Tuning a nanobody against a DUF4258 domain-containing protein

The target, a DUF4258 domain-containing protein from Sulfolobaceae: MEVIDVIMNVIVYGSSYLVDRLGFKIRAENADDPLTINFFEKTKADILTEGVSMGRTSHYLKENENAYWIYTVRDNKEELYYINFKAKTAILYILE

The starting nanobody (VHH): EVQLVESGGGLVQAGGSLRLSCVASGIDVDDYSLAWYRQPPGNERDWVATIVGSKTQYADSVKGRFTVSRDNAKNTLYLQMNSLEPEDTATYYCWDHINNIWGQGTLVTVSS

Structure prediction before any mutation:
Amino acid sequence: MEVIDVIMNVIVYGSSYLVDRLGFKIRAENADDPLTINFFEKTKADILTEGVSMGRTSHYLKENENAYWIYTVRDNKEELYYINFKAKTAILYILE
Amino acid sequence: EVQLVESGGGLVQAGGSLRLSCVASGIDVDDYSLAWYRQPPGNERDWVATIVGSKTQYADSVKGRFTVSRDNAKNTLYLQMNSLEPEDTATYYCWDHINNIWGQGTLVTVSS
């Protein structure tokens, strides 16, 4: 399965695709403290500036051969993913 | 099995520097979100720094003085601590966020 296909499915179906279909270990966090919000916004800016658009509300950015960032809007929430395909792990930050 | 082992702690005078190491096994440090916490004597663990991919975050109390980094060849996470203050005295732990695994800790004592 191509990495881009996985990214598209995450954008369409959310984090459940990674866990339920691909068996990833995932940690989800709300970005509700000032430091995490600042991290979220800076990382989002990098993705929007340097990343690849996947439609109106979604972008991804390759970190390295094994890892990608995804920024998307889902269910009126901003979502930021860091996905490592070698480790089969992900972190999801949610900003409401 | 995931294990994290910290080292590099010791006694240092205020204004000094130390580099802590966290050697990992069972995970690759480049592939995981890892963090440093510290526990001052008689207090709870406080967050110090986190690394996710190439991105780093620091607690305000250490920003500008501490730097987290990785060495993939040695599978090691580092904490470079400069301009140490007596308030930095604590046991320092590394933490694997995804597996919720802690190291055993390394003691740093900063004398005035």

The site spans strand residues of the target (including Lys25, Arg27, Glu29, Glu63, Trp69, Tyr82, Ile91 and Tyr93), helical residues (Leu35, Phe39, Thr43 and Asp46) and loop residues such as Lys86 and Ala87. The nanobody meets it with all three CDR loops and some framework. Numbering is sequential along each chain and follows no antibody scheme.

All structures here are computed, and every effect on binding is a prediction drawn from them, not a measurement. Mutations are always in the binder, and each mutant is made from, and compared with, the best sequence so far, called the working design.

Mutant 1. S54K replaces a CDR2 serine that hydrogen-bonds to the target's Glu63 through both backbone and side chain. The mutation is predicted to be about neutral for binding, and Ser54 stays. Lys54 keeps the backbone bond and lies against Glu63 but forms no salt bridge, so the new packing may simply offset the lost hydroxyl bond.

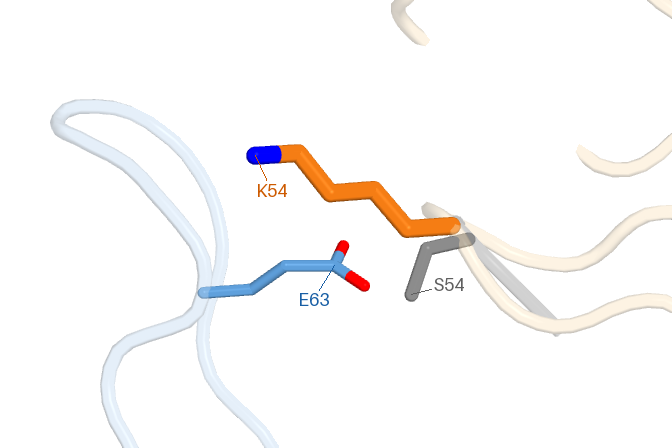
S54K beside Glu63, with the old side chain gray, the new one orange and target residues blue. The close-ups each come from a single predicted structure, whose polar contacts are dashed; the discussion ignores those that don't recur across predictions.

Mutant 2. K55G removes a CDR2 side chain that lies along the target's Phe39, Thr43 and Trp69 and forms a salt bridge with Asp46. Predicted binding deteriorates sharply, and Lys55 is retained. The mutant has no reliable docked structure. Lysine offers a hydrocarbon stem for the aromatic rings and a positive tip for the acid, and losing both probably removes an anchor.

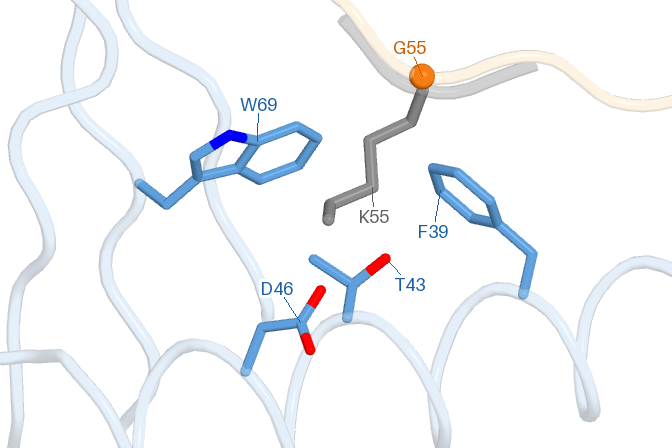
K55G laid onto the earlier design's pose, with target Phe39, Thr43, Asp46 and Trp69.

Mutant 3. Q57I changes a CDR2 glutamine that rests on the target's Phe39. The new sequence is expected to bind more tightly and becomes the working design. Ile57 touches both Phe39 and Leu35, although the side-chain bond from binder Ser54 to Glu63 drops out of this model. A branched hydrocarbon likely suits this nonpolar helical patch better than a polar amide does.

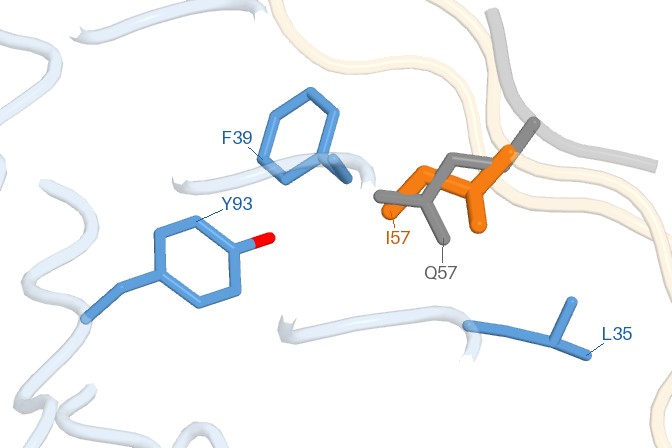
Q57I with target Leu35, Phe39 and Tyr93.

Mutant 4. H97R replaces a CDR3 histidine that packs against and hydrogen-bonds to the target's Arg27 and Glu29. The binder's modeled hold is much stronger, and the working design now carries Q57I/H97R. Arg97 keeps the backbone bond and packing with Arg27, forms a salt bridge with Glu29 and hydrogen-bonds to Tyr93. These new bonds appear to outweigh the cost of bringing a positive charge close to Arg27.

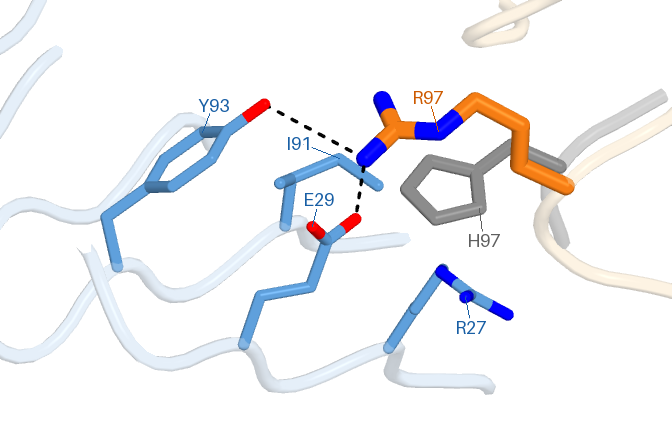
H97R with target Arg27, Glu29, Ile91 and Tyr93.

Mutant 5. S33G strips the side chain from a CDR1 serine that sits against the target's Ile91. The change is predicted to hurt badly and is discarded. Gly33 makes no consistent contact, and the binder also loses the salt bridge from Asp31 to Lys86 and the packing of Tyr32 on Ala87 and Asp60 on Leu35. Such scattered losses suggest that serine helps to hold CDR1 in shape and seat the binder.

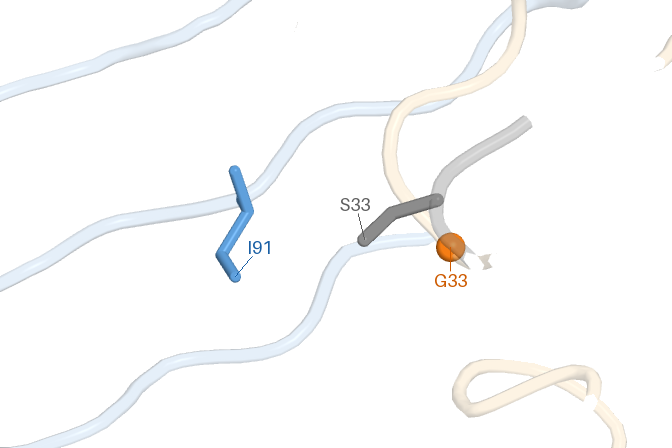
S33G with target Ile91.

Mutant 6. S33I puts a larger, nonpolar residue at the same contact with Ile91. The calculations indicate that it strongly disfavors complex formation, so Ser33 remains. Ile33 reaches the target's Tyr82 as well as Ile91, but binder Arg97 loses its bond to Tyr93 and binder Ile98 leaves Ile91. The added bulk seems to gain a local contact by displacing CDR3.

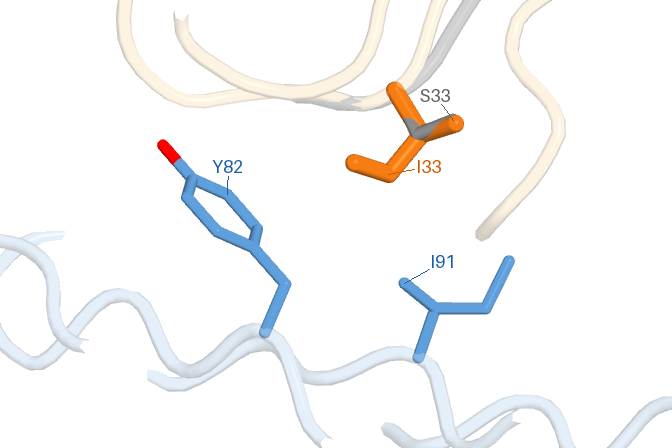
S33I with target Tyr82 and Ile91.

Mutant 7. V52Q alters a CDR2 valine that packs on the target's Trp69 and Tyr82. It counts as a heavy loss in predicted binding, and Val52 is kept. Gln52 retains both contacts, reaches Ile91 and Tyr93, and hydrogen-bonds to the latter, while binder Arg97 stops packing on Arg27. The added contacts do not explain the result, though burying an amide among largely nonpolar side chains may be costly.

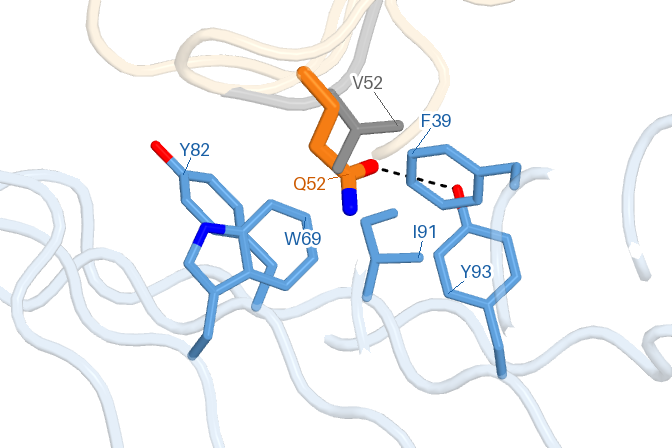
V52Q with target Phe39, Trp69, Tyr82, Ile91 and Tyr93.

Mutant 8. S33W substitutes the largest aromatic side chain for the serine touching the target's Ile91. Computed binding falls far below that of the working design, which stands. No dependable pose emerges. If isoleucine already crowds this space, an indole ring is unlikely to fit.

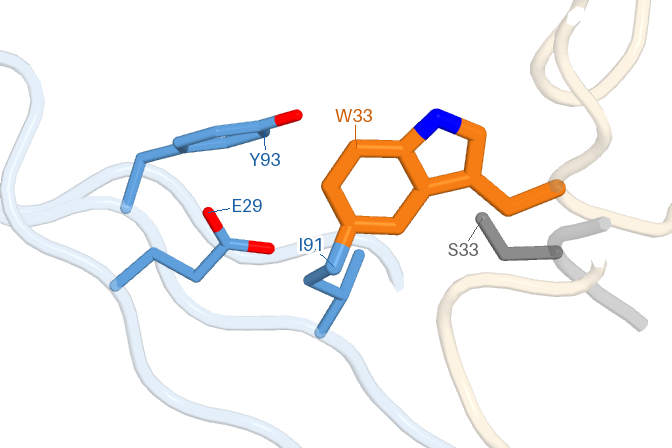
S33W with target Glu29, Ile91 and Tyr93.

Mutant 9. K55D reverses the charge of the lysine that pairs with the target's Asp46 and lies along Phe39, Thr43 and Trp69. This sequence is expected to bind much more loosely and is set aside. Its placement on the target is uncertain. Like glycine, aspartate lacks the long stem and positive tip, and it would probably repel Asp46 as well.

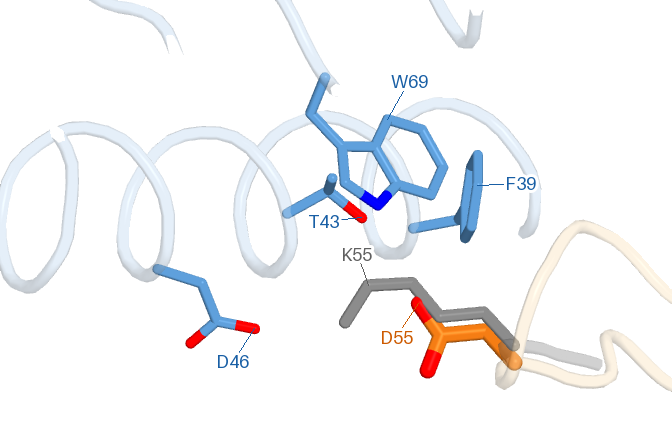
K55D superimposed on the earlier design's pose, with target Phe39, Thr43, Asp46 and Trp69.

Mutant 10. Y32R exchanges a CDR1 tyrosine that covers the target's Ala87 and Thr89. The binder's predicted hold is weaker, so Tyr32 stays. Arg32 only grazes those residues, and neighboring Asp31 loses its hydrogen bond and packing with the target's Asn84. A flat ring probably covers these small side chains better than a flexible, charged chain can.

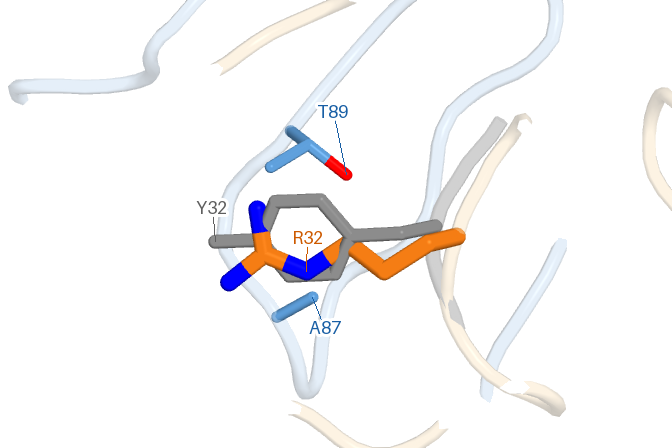
Y32R with target Ala87 and Thr89.

Mutant 11. R97W replaces the arginine that engages the target's Arg27, Glu29 and Tyr93. In the models the change does serious harm, and Arg97 is retained. Trp97 packs on Ile26, Arg27 and Ile91 but makes none of arginine's polar bonds. Binder Val52 gains contact with Ile91, while Ser33 and Ile98 lose it and Tyr32 leaves Thr89. Bulk apparently cannot stand in for the charge pair and hydrogen bonds.

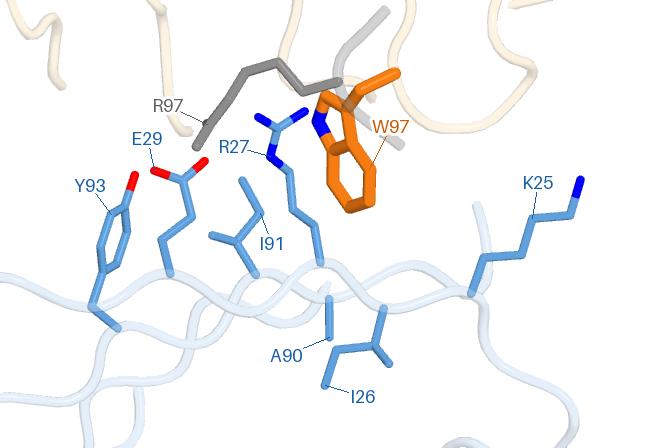
R97W with target Lys25, Ile26, Arg27, Glu29, Ala90, Ile91 and Tyr93.

Mutant 12. S54P alters the serine that, in the working design, again bonds to the target's Glu63 through backbone and side chain. The calculations weigh heavily against this complex, and the mutation is dropped. The binder finds no convincing pose. Proline has no backbone NH to donate and restricts the loop's shape. Since lysine keeps the backbone bond and is tolerated, the main chain seems to matter most here.

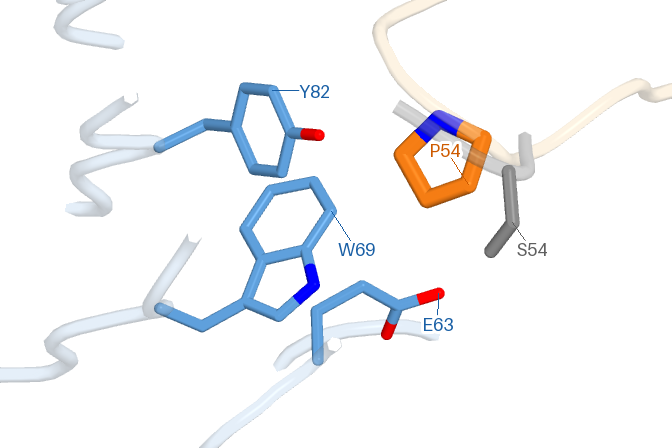
S54P with target Glu63, Trp69 and Tyr82.

Mutant 13. I98Y enlarges a CDR3 isoleucine that packs on the target's Lys25, Thr89 and Ile91. It is a setback for predicted binding, and Ile98 remains. Tyr98 leaves Lys25 but adds packing on Arg27 and Ala90 and a backbone bond to Arg27. Binder Val52 and Arg97 gain contact with Ile91, yet Trp95 comes off Arg27 and Arg97 loses its bond to Tyr93. The ring appears to rearrange CDR3 at a net cost.

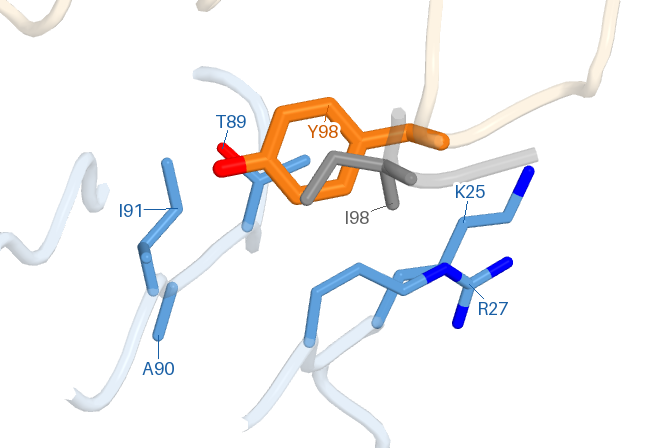
I98Y with target Lys25, Arg27, Thr89, Ala90 and Ile91.

Mutant 14. I57F places an aromatic ring where isoleucine now rests on the target's Phe39. Modeled binding declines, and the working design keeps Ile57. Phe57 touches Phe39 without gaining another partner, and binder Arg97 no longer packs on Arg27. Nonpolar character alone seems insufficient, perhaps because the larger ring shifts the binder.

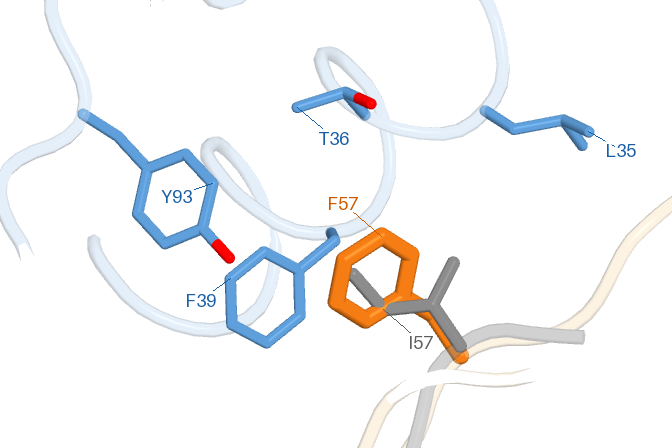
I57F with target Leu35, Thr36, Phe39 and Tyr93.

Mutant 15. S33R introduces a long, positive side chain in place of the serine against the target's Ile91. The sequence is predicted to bind far less tightly and is not carried forward. It cannot be docked with confidence. Together with the glycine, isoleucine and tryptophan mutants, this suggests a space that needs a side chain but admits only a small one.

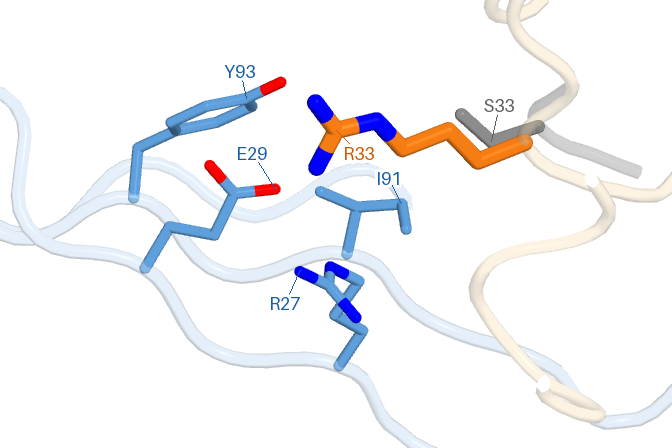
S33R laid onto the earlier design's pose, with target Arg27, Glu29, Ile91 and Tyr93.

Mutant 16. G53E adds an acidic side chain to a CDR2 glycine that only brushes the target's Glu63 and Tyr82. The binder's computed hold is far weaker, so Gly53 stays. No trustworthy complex is obtained. Glutamate may crowd the target, repel Glu63 or strain a turn that needs glycine, and this one mutant cannot distinguish among these causes.

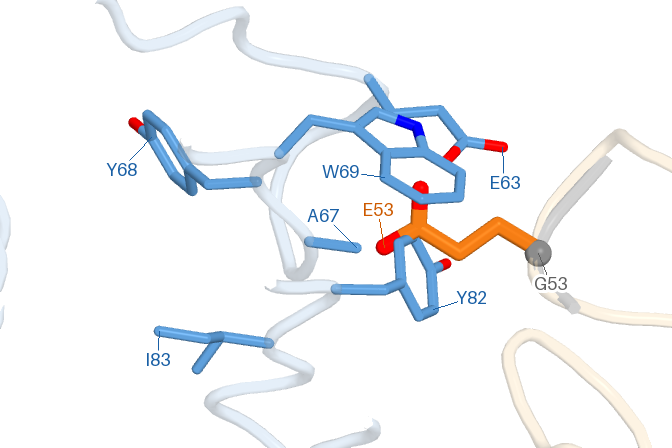
G53E superimposed on the earlier design's pose, with target Glu63, Ala67, Tyr68, Trp69, Tyr82 and Ile83.

Mutant 17. W95E replaces a CDR3 tryptophan that lies against the target's Arg27. The change is predicted to help and joins the working design. Glu95 trades that packing for a salt bridge with Arg27. The charge pair is the likely benefit, and the acid may also ease the repulsion between Arg27 and binder Arg97.

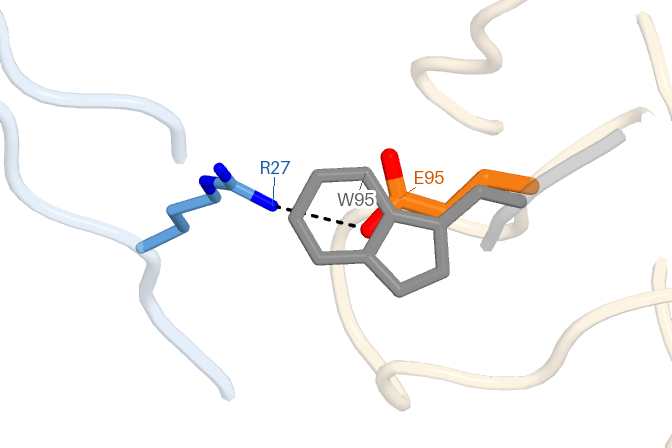
W95E with target Arg27.

The best design overall is Q57I/W95E/H97R, which has a confidently modeled interface and is predicted to bind far better than the starting nanobody.

Its sequence: EVQLVESGGGLVQAGGSLRLSCVASGIDVDDYSLAWYRQPPGNERDWVATIVGSKTIYADSVKGRFTVSRDNAKNTLYLQMNSLEPEDTATYYCEDRINNIWGQGTLVTVSS

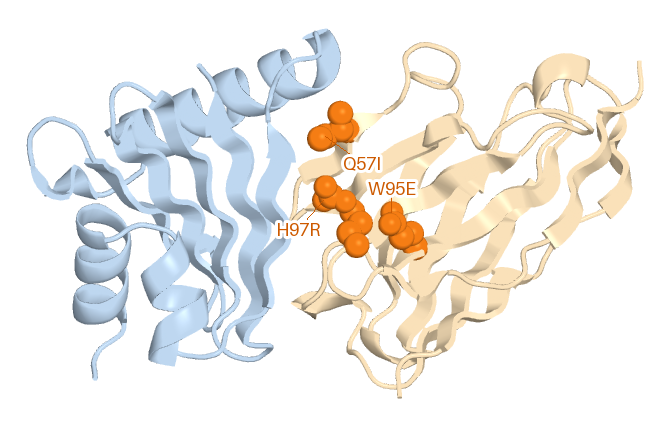
The final complex, with the target pale blue, the binder pale orange and the side chains that differ from the start as orange spheres.

The predictions favor a binder that matches this target's charges around a closely fitted nonpolar center. In CDR3, they favor arginine at 97 to reach the target's Glu29 and Tyr93, an acid at 95 for Arg27, and isoleucine at 98 against Lys25, Thr89 and Ile91. In CDR2, they favor lysine at 55 to cross Phe39 and Trp69 and meet Asp46, compact hydrocarbons at 52 and 57, glycine at 53, and a backbone at 54 that can bond to Glu63. In CDR1, they favor tyrosine at 32 over Ala87 and Thr89 and serine at 33 against Ile91. Binder Asp28 and Asp31 also pair with the target's Lys86, though neither is tested by mutation.

The models argue against removing or enlarging the side chain at 33, and against arginine at 32, an amide at 52, an acid at 53, proline at 54, glycine or an acid at 55, and large aromatic rings at 57, 97 or 98. On this surface, a side chain that touches more of the target often lowers predicted binding when other binder residues lose their own contacts.